# A helical minibinder against sporulation protein YdcC

The site on sporulation protein YdcC, from Peptostreptococcaceae, posed a problem of mixed chemistry. Aromatic and aliphatic side chains from its strands, helices and loops formed a broad nonpolar surface, interrupted by tyrosine hydroxyls and charged groups. A binder had to cover that surface while leaving the polar groups either a partner or access to water.

Target sequence: MKKWIACSLLFLYLLTGCRQSTDEDVYYKLHKKISSITSYSCIAQVTVIGNRSPSEYTLRHYFKAPDYYELEVLEPDNIKGKITIYQNEKVIVKNPNVPDEYKFTQKGKENKYLFVGDFVKNILQNEDLNVSSDSNFLILDTLIPDRSIYFHRSRLYIDKQTLKPHKMEIVDINGKVRFSVIYREFKYNVE

Starting minibinder, 63 residues in four helices: GSLFYQLYPFSLFGFVMYLLNEYYEELAEAISEEEDEDEADLAARIIEAILQGDLEALYRRRQ

This is the structural model for those sequences.
Amino acid sequence: MKKWIACSLLFLYLLTGCRQSTDEDVYYKLHKKISSITSYSCIAQVTVIGNRSPSEYTLRHYFKAPDYYELEVLEPDNIKGKITIYQNEKVIVKNPNVPDEYKFTQKGKENKYLFVGDFVKNILQNEDLNVSSDSNFLILDTLIPDRSIYFHRSRLYIDKQTLKPHKMEIVDINGKVRFSVIYREFKYNVE
Amino acid sequence: GSLFYQLYPFSLFGFVMYLLNEYYEELAEAISEEEDEDEADLAARIIEAILQGDLEALYRRRQ
């Protein structure tokens, strides 16, 4: 009789871990989602924070695997329509009122970070991943091992239901936000 | 690989950091207006140049 009560208490103890395994399920699902992505698009509301008044930008961002990246300026109006493209180790800038502008990176000699994946790996050498959550978001916080004290840690907020990024924050060594992105209209696997 | 390793290439910041790593010093030389400019404000202006596609200083690389 008393041993059955102890077994029941042990089962209740095991059930208290469900909340943590739910966040691990979201984390696992996110990993599977990312590994299958062929493209994504979003509207990015970007804030850049120095010690003066913050600067705000609205950009259309597009990625296509394996290595196509695109930024188009939507705001402010004075630079609207500028498009920056990365593909095949080249950066190309297109202005709305002039012919295409081309910029080439030098290959082989100076290209220590040839692919974005290699670059990210080298930045995240200290993989102090802090995973937390609230009711709506999985929050991924990691050290940025960059040489700048202004880009110390990143926080990525993932919507737990949709598995889409909602917000990213970059903080300096004092914990001040220096760069932030609000993602709007985020879509995986666009054409 | 960690999940951050796989996620970072898909973030806008990962793309900006890639361009910073490639061109920071060239952009800093071209964009810096004062020798004693606040380093946070200079870093912000370099990021803004990348976001705006204002990379003219890099067209001045040795021909």

All structures and binding outcomes described here were computed, and none was measured. Each trial edited the best design so far, called the parent, and was judged against it.

## Helix 1 and the start of helix 2

In trial 1, F10G seemed inconsequential for predicted binding. Binder F10, in helix 1, had rested against target I34, Y40 and F63. Glycine gave up that packing but kept the backbone hydrogen bond to target Y40, suggesting that the ring was dispensable. The parent was retained.

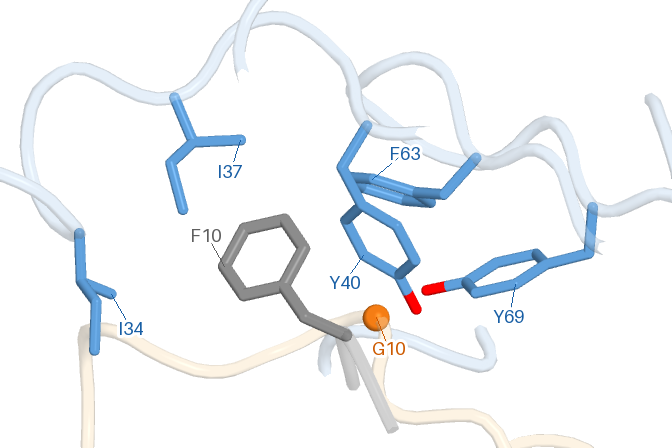
Binder F10G near target I34, Y40 and F63, with the old side chain in gray, the new residue in orange and target residues in blue. Each close-up shows one of several predicted models, with close polar atoms joined by dashes; the text goes by what most predictions agree on, which may be fewer bonds.

Trial 2 gave the binder F13M, and the computed result was essentially no change in binding. In helix 2, the phenylalanine had touched target I144, F151, M168, I170 and F179. Methionine lost I144 and F151 but reached the others, so a flexible nonpolar chain apparently served about as well. The edit was not kept.

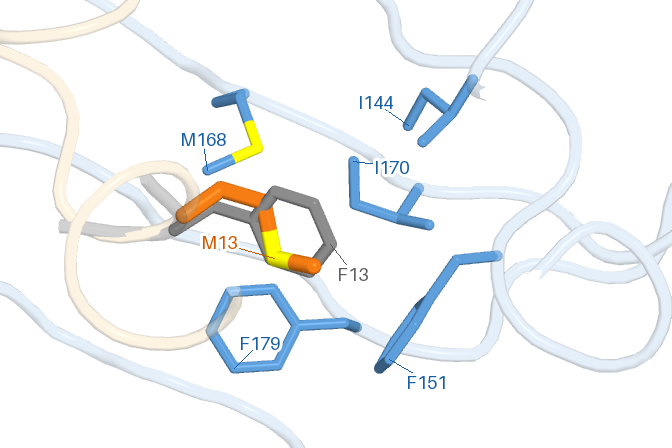
Binder F13M among target I144, F151, M168, I170 and F179.

The binder with F10L, in trial 3, was predicted to be comparable to the parent, which stayed in place. Leucine preserved the packing against target Y40 and F63 and the backbone bond to Y40. Contact with target I34 disappeared, as did the bond from binder P9 to target Y69, at no evident cost.

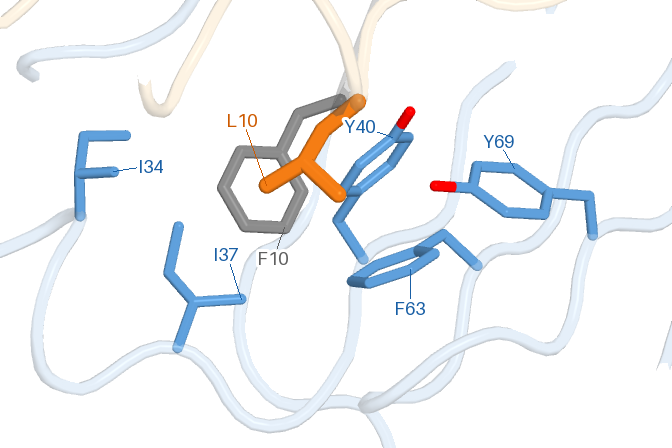
Binder F10L beside target I34, Y40, F63 and Y69.

For the F4L variant of trial 4, the modelled strength of binding persisted. This helix 1 position still met target L129 and T142 and exchanged L140 for L124. One hydrophobic contact plausibly made up for another, and the edit was set aside.

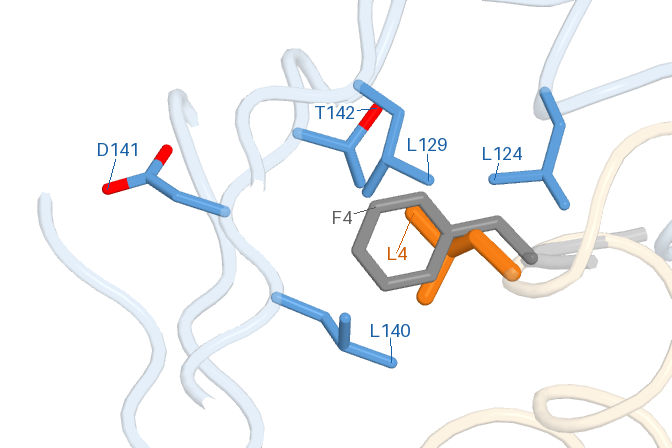
Binder F4L with target L124, L129, L140 and T142.

In trial 5, the effect of P9S on predicted binding was a large improvement. The proline had packed against target V116, G117 and V120, with a backbone hydrogen bond to Y69. Serine only grazed these residues, but its helix 1 neighbors gained contacts: binder Q6 with target I34, binder L7 with target I158, and binder Y8 through a hydrogen bond to the backbone of target L140.

Proline restricts the backbone and lacks an amide hydrogen, so replacing it may have let the helix settle more comfortably against the target. The P9S design became the parent.

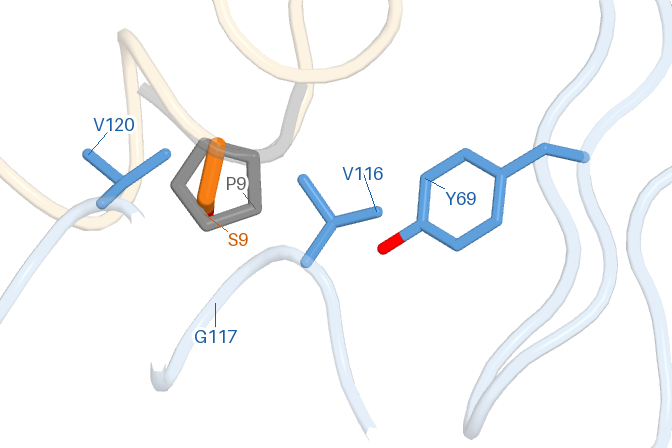
Binder P9S near target Y69, V116, G117 and V120.

## Helix 3 and the nonpolar faces of helices 1 and 2

Placed in this parent in trial 6, I46V appeared to make little difference to computed binding. Neither isoleucine nor valine at this helix 3 position touched the target consistently, which probably explained why a methylene group could be spared. The edit was not carried forward.

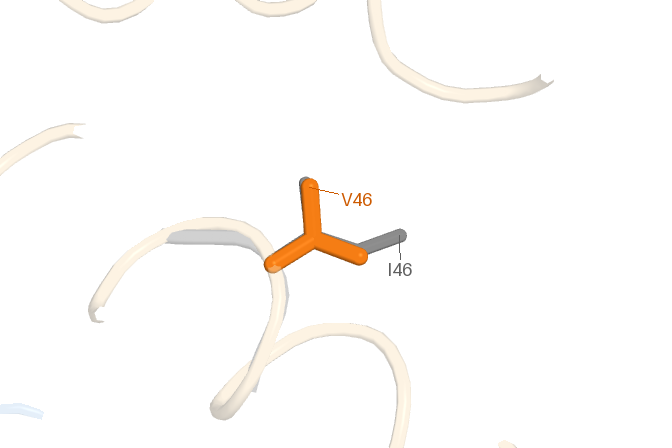
Binder I46V, with no target residue close enough to be drawn.

When the binder took on F13Y in trial 7, predicted binding stayed about the same. In the current parent, F13 lay against target I144, S154, M168 and I170, and tyrosine kept all but I144. Like methionine earlier, it suggested that this patch accepted bulky, mostly nonpolar side chains of different shapes. The parent was unchanged.

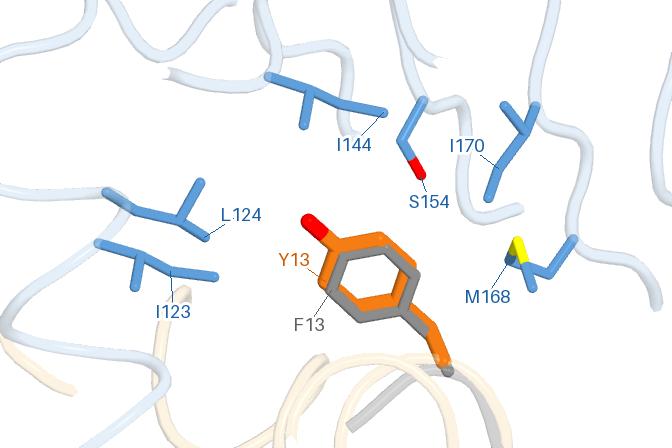
Binder F13Y beside target I144, S154, M168 and I170.

In trial 8, the binder with I50N was predicted to be far weaker than the parent and was discarded. Binder I50, in helix 3, had only brushed target L71 and T84. The variant could not be placed reliably on the target, so its contacts offered no explanation. Asparagine is polar and a poor helix former, and it may have disturbed packing that supported the binder's shape.

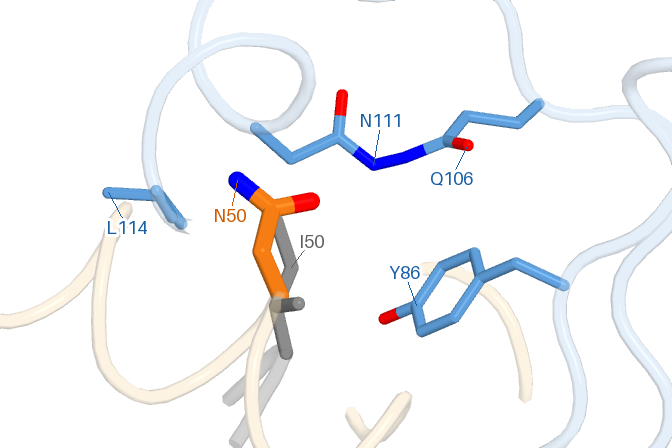
Binder I50N with target Y86, Q106, N111 and L114.

For the variant combining Y8T and M17V, in trial 9, the expected strength of binding shrank. Binder Y8 had reached from helix 1 to target L124, T142, S154 and L156 and hydrogen bonded to the backbones of L140 and S154. The shorter threonine made no lasting contact. In helix 2, binder position 17 traded target F151 for I144.

The whole binder also shifted, drawing its L3 away from target L30 and I34. Loss of the tyrosine was a plausible cause, but neither edit was tested alone, and neither was kept.

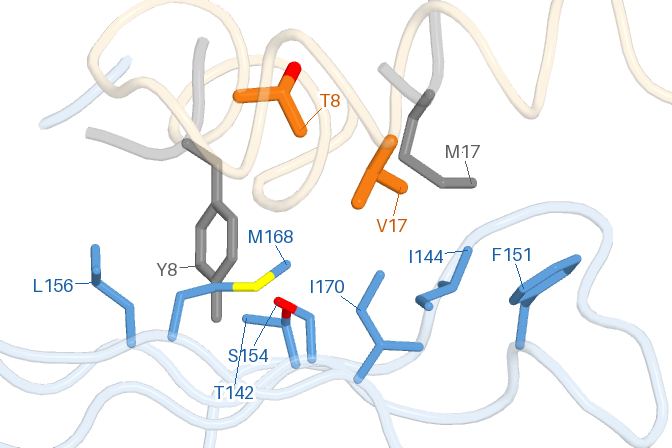
Binder Y8T and M17V near target T142, I144, F151, S154 and L156.

## Helix 4 and the strand carrying target F104

Judged against the parent, the effect of Y59F in trial 10 was a reduction in modelled binding. The tyrosine had lain against target Y102 and F104, whereas phenylalanine met only F104. Binder L55 and L58 also lost their hold on that target ring. Although no hydrogen bond was seen for the hydroxyl, it may have helped to position helix 4. Tyrosine was retained.

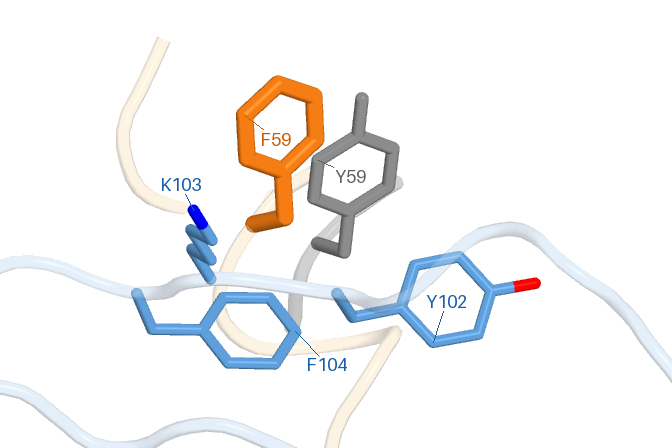
Binder Y59F beside target Y102, K103 and F104.

In trial 11, L58V appeared favorable to predicted binding. Both leucine and valine touched target F104, so the local contacts did not explain the gain. Farther away, binder Q6 and S9 formed hydrogen bonds to target S35 and Y69, respectively, and binder F13 reached target F179, while binder L7 and Y8 lost some contacts. The smaller side chain may have allowed a subtle reseating. This design became the parent.

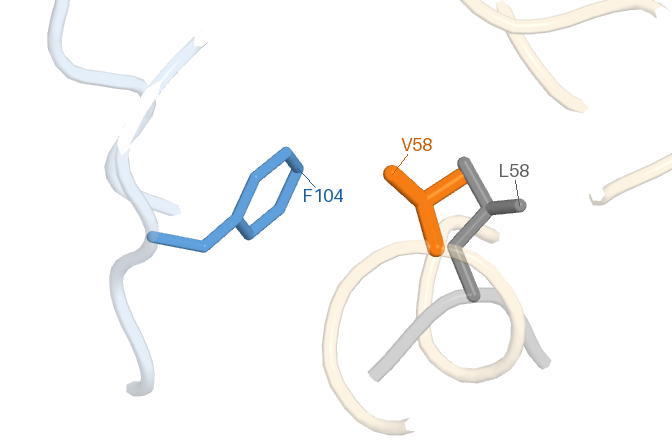
Binder L58V next to target F104.

## The surfaces around target I34, F151 and T84

Giving the binder Q6Y in trial 12 produced no appreciable change in computed binding. The helix 1 glutamine had touched target I34 and hydrogen bonded to S35, while tyrosine packed against both. Added surface contact apparently balanced the lost bond, and the edit was not adopted.

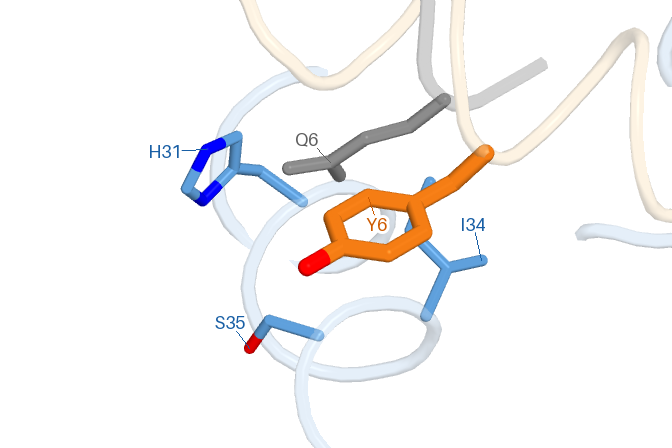
Binder Q6Y near target H31, I34 and S35.

The binder with F10W, in trial 13, was modelled as roughly equal to the parent and did not replace it. Tryptophan reproduced the phenylalanine's contacts with target I34, I37 and F63 and its backbone bond to Y40. Glycine, leucine and tryptophan had now all kept that bond with little effect on the outcome, implying that side-chain size mattered little here.

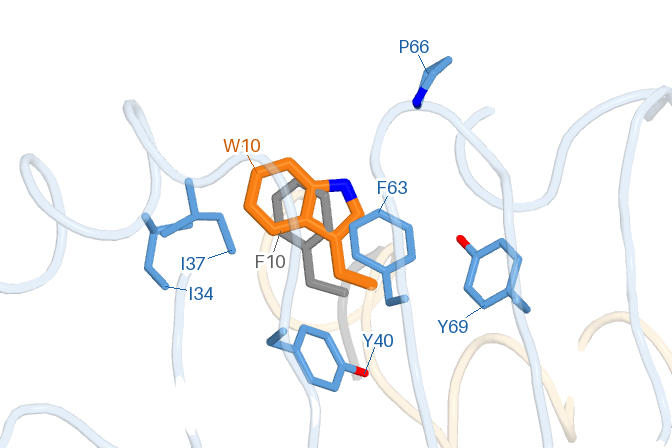
Binder F10W among target I34, I37, Y40 and F63.

For the variant combining F10G and L20Y, in trial 14, the predicted strength of binding grew. Glycine surrendered the packing against target I34, I37 and F63, but its backbone bonded to both Y40 and H61, and the backbone of binder S11 also bonded to target Y40. In helix 2, binder L20 had scarcely reached target F151, whereas tyrosine packed against its ring.

F10G alone had been neutral, which made the new aromatic contact an attractive explanation. That trial had used a different parent, however, and L20Y was never tried alone, so the gain belonged to the pair. Both edits were carried forward.

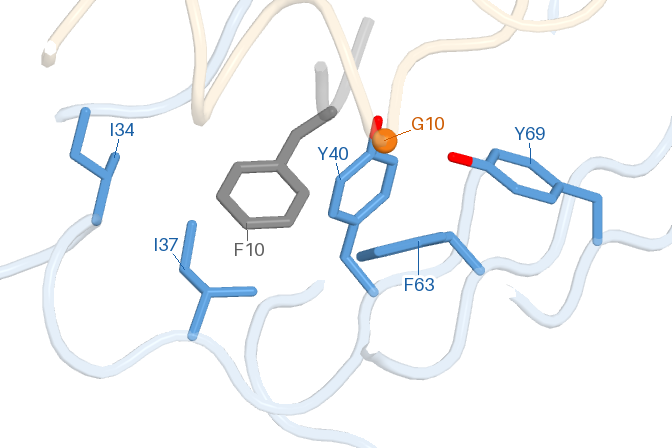
Binder F10G with target I34, I37, Y40 and F63.

In trial 15, the effect of I50H on expected binding was a large reduction, and the edit was rejected. Isoleucine had made only glancing contact with target T84, while histidine packed against it and formed a hydrogen bond. Yet the binder moved, separating its L3 from target Y27 and L30 and its F4 from target L129. Together with I50N, this suggested that a nonpolar residue at position 50 supported the overall fit, for which a local hydrogen bond was no substitute.

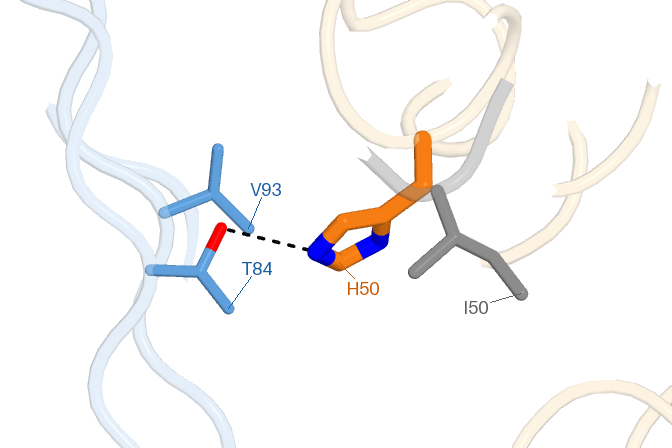
Binder I50H near target T84 and V93, with the parent laid onto the new pose.

## The complete interface

The best design came from trial 14 and carried P9S, F10G, L20Y and L58V. It was predicted to bind far better than the start, and its interface was modelled with confidence.

Final sequence: GSLFYQLYSGSLFGFVMYLYNEYYEELAEAISEEEDEDEADLAARIIEAILQGDLEAVYRRRQ

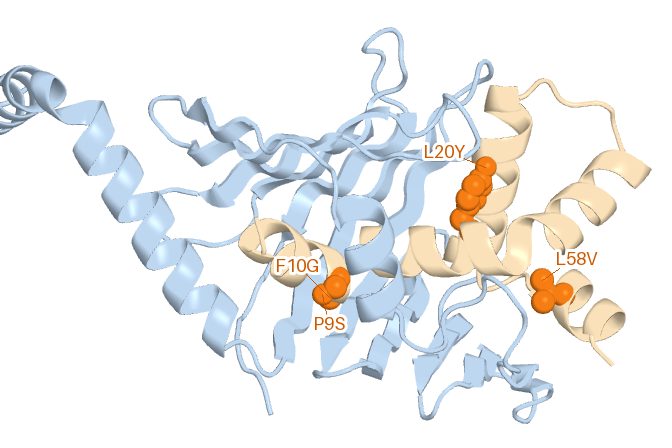
The final complex, with the target in pale blue, the binder in pale orange and the side chains that differ from the start as orange spheres.

The predictions favored a broad hydrophobic face. Binder L3, F4, L7 and Y8 covered the region of target I34, L124 and L129. Binder L12, F13 and I47 gathered around target F179, and binder F15 and Y18 met target Y86. Polar contacts completed the interface: binder E35, E37 and D41 formed salt bridges with target R52, while binder E48 and Q52 hydrogen bonded to target S55 and Y57. Most of these positions were never edited, so their roles rested on the modelled structure alone.

Among the edited binder positions, the predictions favored serine over proline at 9, valine over leucine at 58, tyrosine over phenylalanine at 59, and glycine at 10 paired with tyrosine at 20. Positions 4 and 13 accepted other sizable, largely nonpolar side chains, and positions 6 and 46 tolerated the replacements tried. The changes to avoid were Y8T together with M17V, removal of the hydroxyl at 59 and, above all, a polar replacement for I50, even though that isoleucine hardly touched the target.